The target is nucleoside 2-deoxyribosyltransferase from Candidatus Woesearchaeota archaeon.

Target sequence: MKVYIAGPLWKPEDRIILEKIAFFCKEKNIKTFLPHRDVGIYEKGSSKKFFEKDSKEIDNCNLIIAVLDWKSVGSGTAWEIGYAYAKNIPVIALVEDLKSINTYDRMCTMVFNSVIMFDSLEKLQKEIIKRKKGLKL

Starting binder sequence: MSLVEKIEKKIEKLFKMPLKESKKNVKYFLEYAYGQLEEIEKKLKESNGKDKKLKEQYKELKKVLKKYGFPFPK

The predicted pose of the binder on its target:
């Protein structure tokens, strides 16, 4: 089982969420891909190379795990969700504030209707294990 | 316990604590870890880059930070 992990990478408090998910997966013998982990798109002409690598890695994954901010979904994360949907690759998402606000008015309809949402890391982690068991590994 | 081992243990603890605590503590960890890198850089500059043991410590610390997804500061 291999998972693609999508979400904001720049702030430490955002990145730590993605890294905790990756660490959990590694402890469970689940392979992970986390795009732009160690290399930015700073080099001139390198952005196409990263795009091609990231989209290819989605094709090789059984599951997309997204971390979503209810008020704003990054355009890169939204694109990755849409790509996975078209490829029939399931997307599950952590949305920590899902219960506390009327999130339907603020989240993009295309994103909201293409992912399965969880309001805690613990619930997301249980779903990851459930889907691993479903693969009969 | 070496500095590298101490930092690796702090990283593992950071990853295992509840998410809310991880988010609160990650900035303090980074301030500590990057501060250690800066101190080693200062000492290497003072030794004109000739302290072989200190060079290795610097290299290993950068390697551990990269291993766990922490960007190397510029």
């Amino acid at each position: 089982m291999k998972v693609y992990i999508a979400g904001p990478l720049w702030k430490p408090e955002d990145r730590i969420i993605l890294e905790k998910i990756a660490f959990f997966c590694k402890e469970k013998n689940i392979k992970t891909f986390l795009p732009h982990r160690d290399v930015g798109i700073y080099e001139k002409g390198s952005s196409k190379k990263f795009f091609e690598k990231d989209s290819k890695e989605i094709d090789n994954c059984n599951l997309i795990i997204a971390v979503l901010d209810w008020k704003s979904v990054g355009s890169g994360t939204a694109w990755e969700i849409g790509y996975a949907y078209a490829k029939n690759i399931p997307v599950i998402a952590l949305v920590e504030d899902l219960k506390s606000i009327n999130t339907y008015d603020r989240m993009c309809t295309m994103v909201f209707n293409s992912v399965i949402m969880f309001d805690s890391l613990e619930k997301l982690q249980k779903e990851i294990i459930k889907r691993k068991k479903g693969l009969k590994l | 316990m070496s500095l590298v081992e101490k930092i690796e243990k702090k990283i593992e603890k950071l990853f295992k604590m509840p998410l809310k605590e991880s988010k609160k503590n990650v900035k303090y960890f980074l301030e500590y870890a990057y501060g250690q890198l800066e101190e080693i850089e200062k000492k290497l500059k003072e030794s004109n880059g000739k302290d072989k043991k200190l060079k290795e410590q610097y290299k290993e610390l950068k390697k551990v930070l990269k291993k766990y997804g922490f960007p190397f500061p510029k």

Every structure and binding outcome here is a computed prediction, untested by experiment.

## Mutant 1: L19Y, K27P, K66E

In the starting binder, our first reference, Leu19 of helix 2 packs against the target's Ile17, Lys20 and Leu121. Binder Lys27 has no steady contact, and Lys66 grazes target Asp38. Do L19Y, K27P and K66E diminish predicted binding?

Result: Yes, it is diminished. The mutant cannot be placed reliably on the target. Proline may disrupt helix 2, but the three effects cannot be separated.

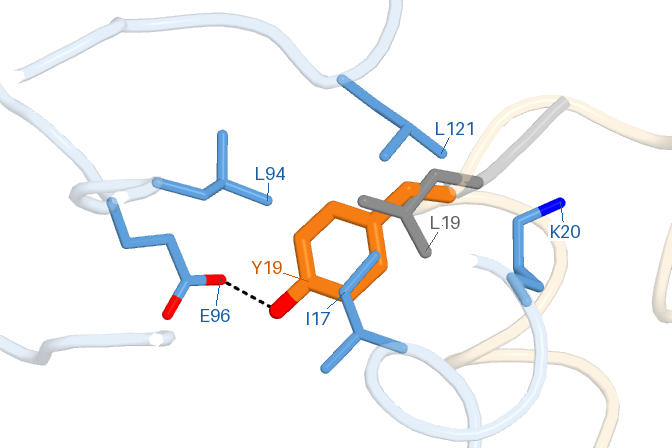
L19Y near target Ile17, Lys20 and Leu121, with the old side chain gray, the new one orange and target residues blue. Throughout, dashed lines are the polar contacts of just the one model drawn; the text counts only contacts that most of the models share.

## Mutant 2: F15Q

Phe15, in binder helix 1, lies against target Ile16, Glu19 and Phe23, and its backbone hydrogen-bonds to target Lys20. Following F15Q, how does predicted binding compare with the reference?

Result: It is worse, and no dependable pose emerges. Polar glutamine is probably a poor cover for this largely nonpolar patch.

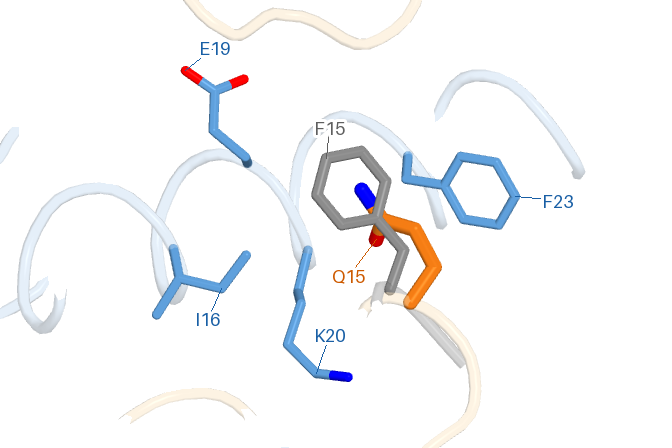
F15Q with target Ile16, Glu19, Lys20 and Phe23.

## Mutant 3: F15M, S22N, L30D, G69R

Besides Phe15, this mutant alters binder Ser22, which hydrogen-bonds to target Lys20, Leu30, which touches target Pro12, and Gly69, whose backbone bonds to target Arg15. Could these replacements boost predicted affinity?

Result: No, they likely reduce it, and the pose is uncertain. Asparagine and aspartate both favor helices poorly, which may unsettle helix 2.

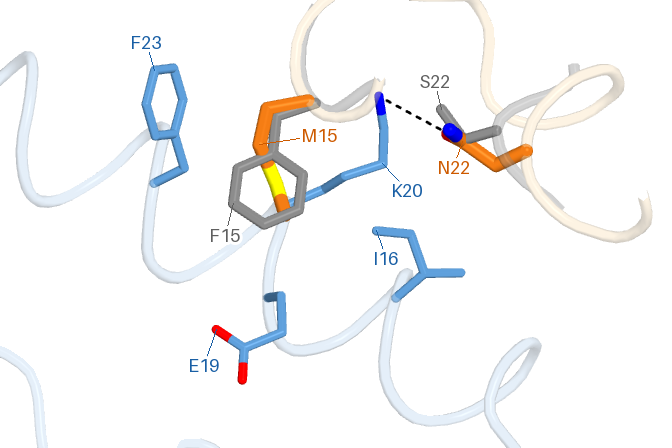
F15M and S22N with target Ile16, Glu19, Lys20 and Phe23.

## Mutant 4: S22A

Ser22, in binder helix 2, both packs against and hydrogen-bonds to target Lys20. How would predicted binding shift with S22A?

Result: It would probably strengthen, and this mutant becomes the reference. Ala22 keeps the packing without the hydrogen bond. Binder Gly69 switches its backbone bond from target Arg15 to His36, and binder Phe70 gains target Glu19. Alanine's preference for helices may be worth more than the lost bond.

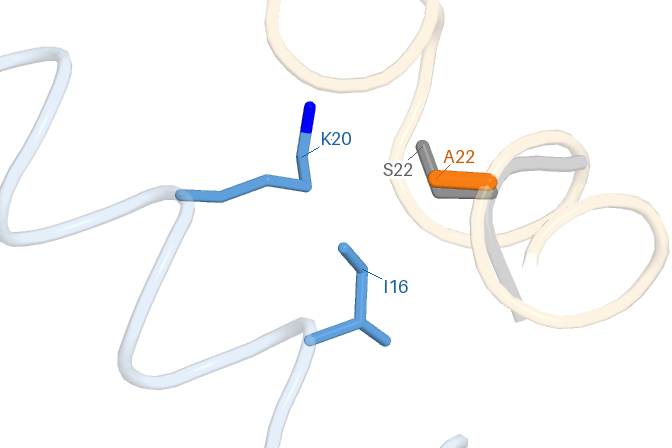
S22A with target Ile16 and Lys20.

## Mutant 5: E12S, P18A, L19Y

Binder Glu12 rests on target Phe23, Pro18 sits in a loop without steady contact, and Leu19 meets target Ile17 and Lys20. Is the predicted effect of E12S, P18A and L19Y beneficial, detrimental or neutral?

Result: Strongly detrimental, with no trustworthy pose. Tyrosine at 19 recurs from mutant 1, though a shorter residue at 12 or a looser loop could also be responsible.

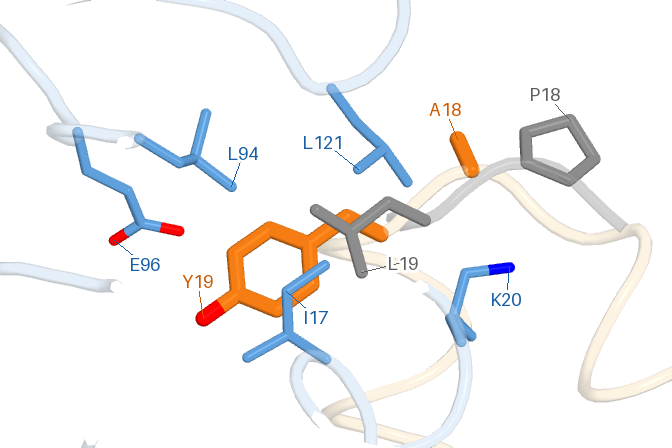
L19Y and P18A with target Ile17, Lys20 and Leu121.

## Mutant 6: M17W, L19W, K23I, G69A

The backbones of binder Met17 and Gly69 bond to target Lys20 and His36, respectively. Binder Leu19 and Lys23 both touch target Ile17, and Lys23 forms a salt bridge with target Glu96. What is the predicted verdict on these four replacements?

Result: Very unfavorable, with much weaker binding and no settled pose. Isoleucine cannot make the salt bridge, and two tryptophans may crowd the site.

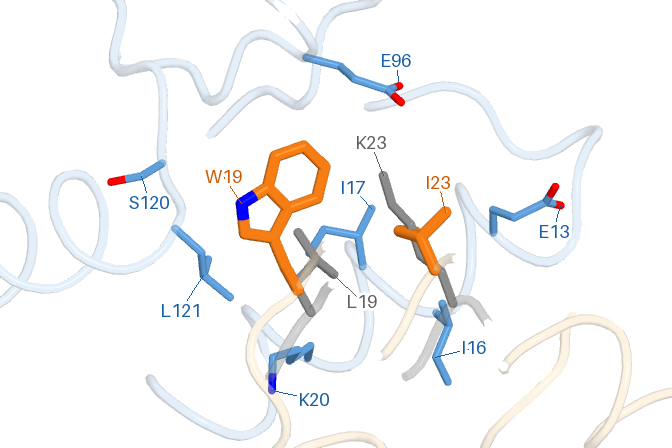
L19W and K23I with target Ile17, Lys20, Glu96 and Leu121.

## Mutant 7: L19Q, V26Y, K67Y, F70M

Binder Leu19 covers target Ile17 and Lys20, and Val26 covers target Pro12 and Ile16. Binder Lys67 skims target Lys26 and Arg37, while Phe70 meets target Ile16 and Glu19. Do these replacements diminish predicted binding?

Result: Yes. Tyr26 adds target Glu13 and a hydrogen bond to Glu19, and Tyr67 reaches target Phe23 and Lys26. However, Gln19 loses target Lys20, Met70 loses target Ile16, and binder Leu30 leaves target Pro12. The new contacts apparently do not repay the lost packing.

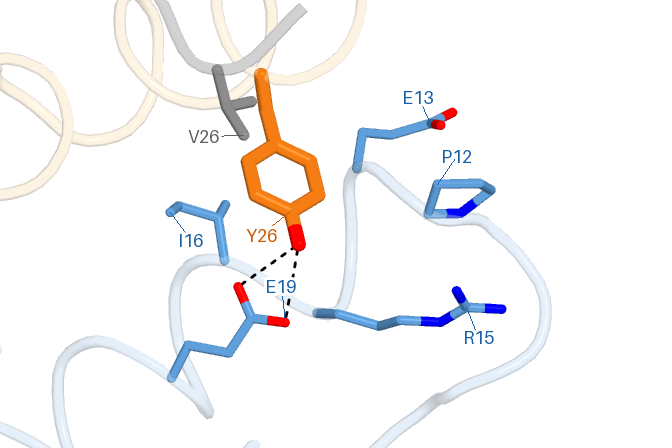
V26Y with target Pro12, Glu13, Ile16 and Glu19.

## Mutant 8: F15L, K16R, L30E, Q36E

Binder Phe15 spans target Ile16, Glu19, Lys20 and Phe23. Binder Lys16 touches target Phe23, Leu30 touches target Pro12, and Gln36 has no steady partner. After these replacements, how does predicted binding compare?

Result: It is better, and all four pass into the new reference. Leu15 gives up only target Ile16. Arg16 and Glu30 keep the old packing and add salt bridges to target Glu27 and Arg15, respectively, while Glu36 has no partner. Binder residues 68 to 70 lose some contacts. Charge pairing at both ends of the patch plausibly helps, though no replacement is tested alone.

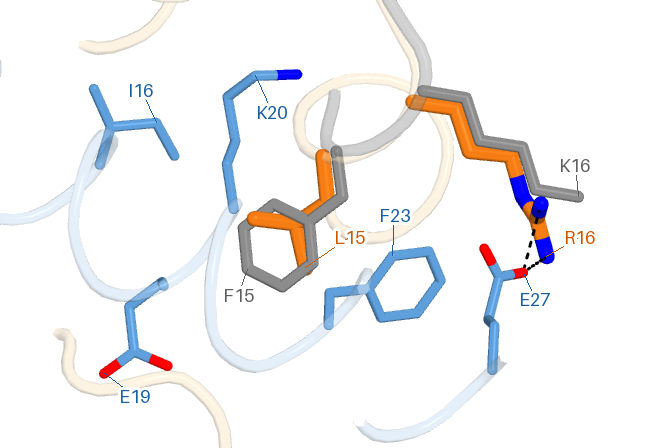
F15L and K16R with target Ile16, Glu19, Lys20, Phe23 and Glu27.

## Mutant 9: L15F, R16K, A22S, E30L

Binder Leu15 packs on target Glu19, Lys20 and Phe23, and Ala22 now only brushes target Ile16 and Lys20. Binder Arg16 and Glu30 hold the two new salt bridges. Could restoring the starting residues at these positions boost predicted affinity?

Result: No, it likely falls sharply. Phe15 regains target Ile16, Ser22 regains its hydrogen bond, and Lys16 still pairs with target Glu27. Leu30, however, cannot pair with target Arg15, which may explain part of the drop. Q36E, the only change left from the start, seems unable to sustain the gains.

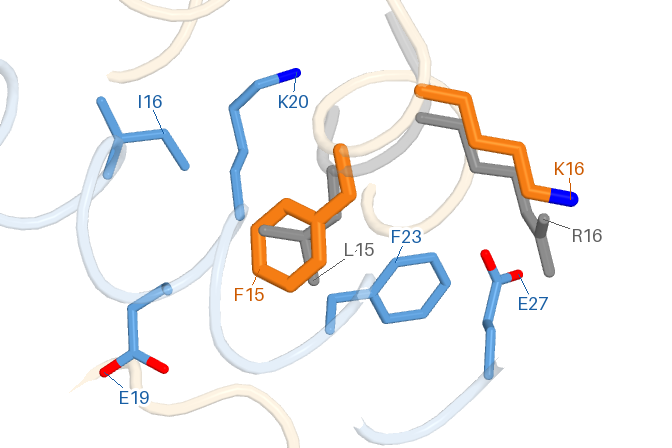
L15F and R16K with target Ile16, Glu19, Lys20, Phe23 and Glu27.

## Mutant 10: R16K, A22V, V26E

Binder Arg16 meets target Phe23 and Glu27, Ala22 lies near target Ile16 and Lys20, and Val26 covers target Pro12 and Ile16. How would predicted binding shift with R16K, A22V and V26E?

Result: It would likely weaken greatly, and the modelled placement is unreliable. Glu26 would put a charge against nonpolar residues, and branched valine suits a helix less well than alanine.

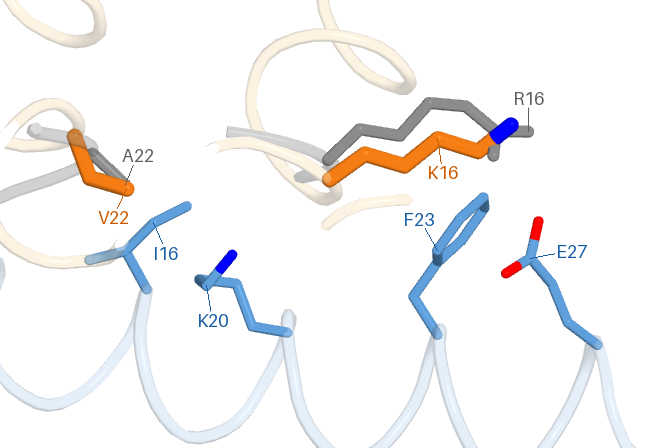
R16K and A22V with target Ile16, Lys20, Phe23 and Glu27.

## Mutant 11: L15M, A22L, K23R, V26Y

Binder Leu15, Ala22 and Val26 line the target's helical patch from Pro12 to Phe23. Binder Lys23 packs on target Glu13 and Ile17 and pairs with Glu96. Are these replacements predicted to be beneficial, detrimental or neutral?

Result: Detrimental. Met15 keeps leucine's contacts, Leu22 presses on target Ile16 and Lys20, and Tyr26 hydrogen-bonds to target Glu13. Yet Arg23 retains only its salt bridge, and binder Glu30 loses target Pro12 and Arg15. The bulkier side chains may push helix 2 out of position.

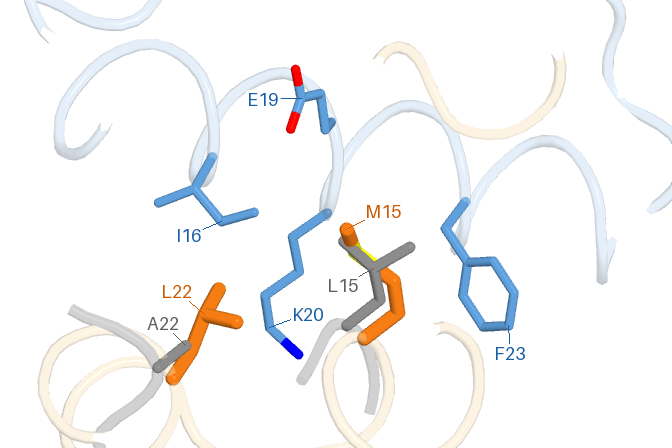
L15M and A22L with target Ile16, Glu19, Lys20 and Phe23.

## Mutant 12: R16Y, K66Q, K74R

Binder Arg16 lies on target Phe23 and pairs with Glu27. Binder Lys66 grazes target Arg37, and Lys74 has no steady contact. What is the predicted verdict on R16Y, K66Q and K74R?

Result: No real change, so the reference stays. Tyr16 packs on both of arginine's partners and hydrogen-bonds to target Glu27, while the other two remain peripheral. A hydrogen bond with added packing can apparently stand in for this salt bridge.

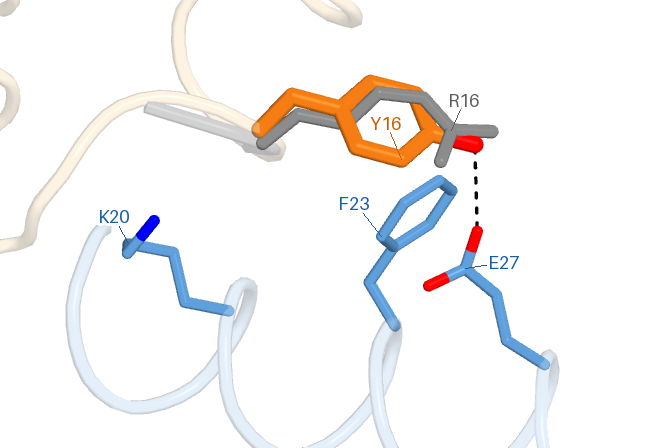
R16Y with target Lys20, Phe23 and Glu27.

## Mutant 13: V4T

Val4, early in binder helix 1, has no lasting contact with the target. Does V4T diminish predicted binding?

Result: No, it stays about the same, and the replacement is not kept. Thr4 is also off the interface, which probably explains the tolerance. Elsewhere, binder Lys67 gains a backbone hydrogen bond to target Arg37, with no evident benefit.

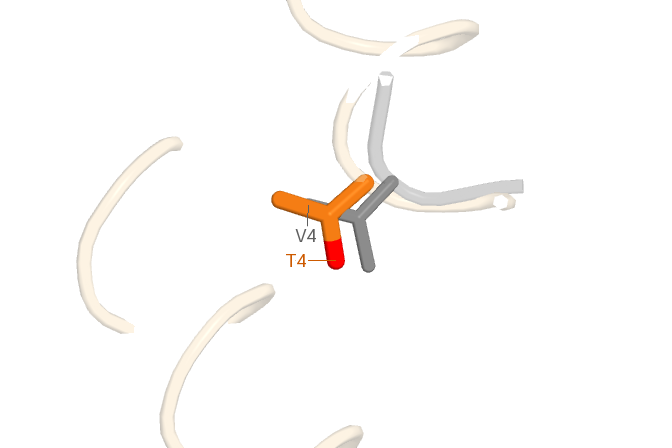
V4T, with no target residue close enough to draw.

## Mutant 14: L14F, L19Y, Y68F, P71F

Binder Leu14 touches target Ile16, and Leu19 meets target Ile17, Lys20 and Leu121. Binder Tyr68 skims target Glu19, and Pro71 rests on target Arg15. With aromatic replacements at all four, how does predicted binding compare?

Result: It is far worse. Phe14 loses target Ile16, Tyr19 trades target Leu121 for a hydrogen bond to Glu96, and binder Lys23 slips off target Ile17. Phe68 and Phe71 keep the old contacts. Losing packing on both target isoleucines may be the main cost.

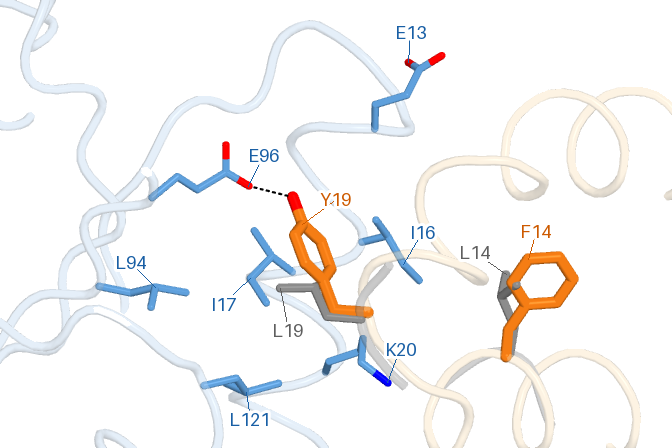
L19Y and L14F with target Ile16, Ile17, Lys20, Glu96 and Leu121.

## Mutant 15: L15M, P18M, K67S, Y68Q

Binder Leu15 packs on target Glu19, Lys20 and Phe23. Binder Pro18 and Tyr68 brush target Lys20 and Glu19, respectively, and Lys67 sits near the like-charged target Lys26. Could these replacements boost predicted affinity?

Result: No, they likely reduce it greatly, leaving no convincing pose. Met15 keeps its contacts in mutant 11, so suspicion falls more on the others. Pro18 may brace the loop between helices 1 and 2.

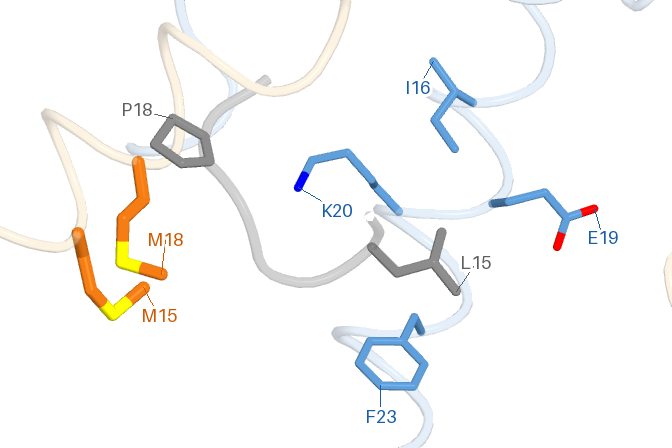
L15M and P18M, laid onto the reference pose, with target Ile16, Glu19, Lys20 and Phe23.

## Mutant 16: K67R

Lys67, in binder helix 3, lies close to the positive charge of target Lys26. How would predicted binding shift with K67R?

Result: It would probably not shift, and the reference stands. Arg67 makes no steady contact, while binder Glu12 settles on target Phe23. Exchanging positive residues at the rim seems to matter little.

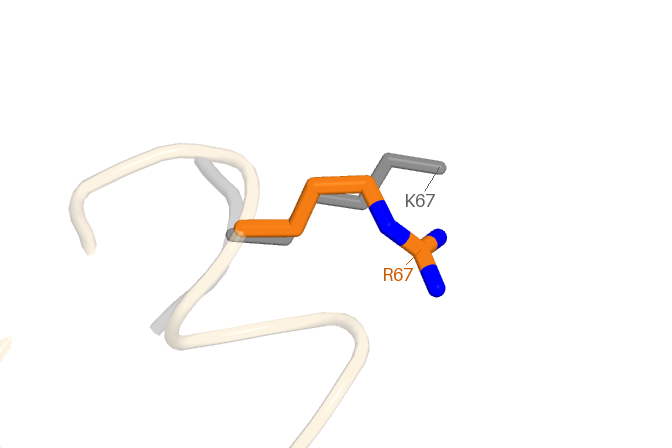
K67R, with no target residue near enough to show.

## Mutant 17: L19Y

Binder Leu19 nestles against target Ile17, Lys20 and Leu121. Is L19Y alone predicted to be beneficial, detrimental or neutral?

Result: Detrimental. Tyr19 touches the same three residues, so the contacts do not explain the loss. Leucine may simply fit better than a large ring, in keeping with the decline of every mutant carrying tyrosine or tryptophan here.

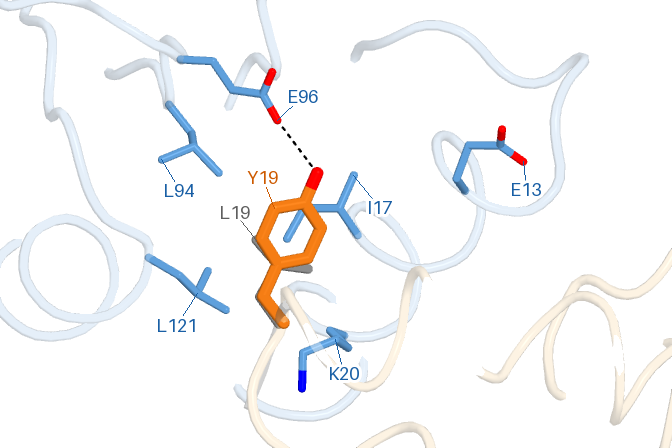
L19Y with target Ile17, Lys20, Glu96 and Leu121.

## Mutant 18: E12L, Y28K, K74R

In the reference, binder Glu12 in helix 1, Tyr28 in helix 2 and the terminal Lys74 all lack steady target contacts. What is the predicted verdict on E12L, Y28K and K74R?

Result: Favorable, with stronger binding, and all three are kept. Leu12 packs on target Phe23, while Lys28 and Arg74 remain without partners. Extra nonpolar cover for that ring is the likeliest reason, though the replacement is not tested alone.

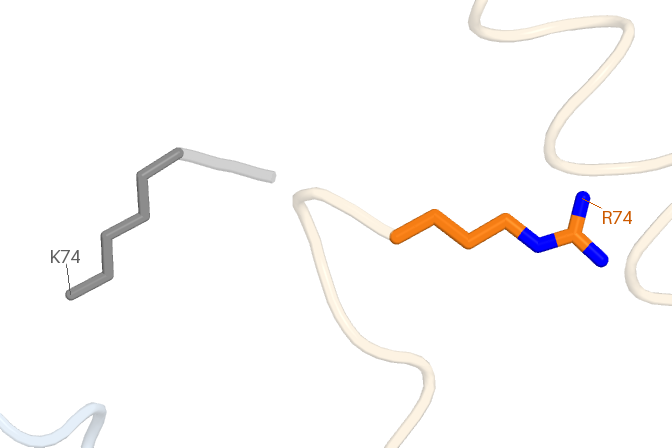
K74R, with the old binder laid onto the new pose and no target residue close enough to draw.

## What the predictions favor

Mutant 18 is the best design overall, with a confidently modelled interface and far better predicted binding than the start. It carries E12L, F15L, K16R, S22A, Y28K, L30E, Q36E and K74R.

Final binder sequence: MSLVEKIEKKILKLLRMPLKEAKKNVKKFEEYAYGELEEIEKKLKESNGKDKKLKEQYKELKKVLKKYGFPFPR

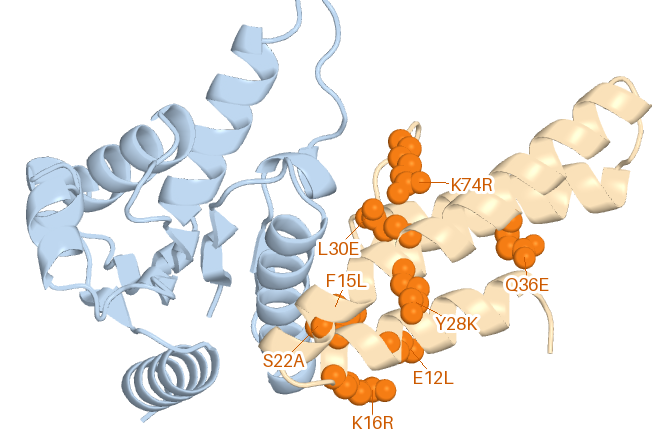
The final complex, with the target pale blue, the binder pale orange and side chains that differ from the start as orange spheres.

The predictions favor aliphatic side chains over the target's helical patch. Binder Leu12 and Leu15 cover target Phe23, binder Leu19 fits target Ile17 and Leu121, and binder Val26 covers target Pro12 and Ile16. Target Lys20 takes hydrogen bonds from the binder backbone at 15 and 17, and binder position 22 beside it does best as a small alanine.

Around this patch, they favor complementary charges: binder Arg16 for target Glu27, binder Lys23 for target Glu96, and binder Glu30 for target Arg15. Tyrosine also appears to serve at 16, and binder positions 4 and 67 tolerate conservative changes.

The clearest things to avoid in the binder are glutamine at 15 and tyrosine at 19, each of which lowers predicted binding on its own. Larger residues at 22, tyrosine or glutamate at 26, and loss of Pro18 are also suspect, though they occur only alongside other replacements. On this target, an added hydrogen bond seems a poor trade for well-fitted packing.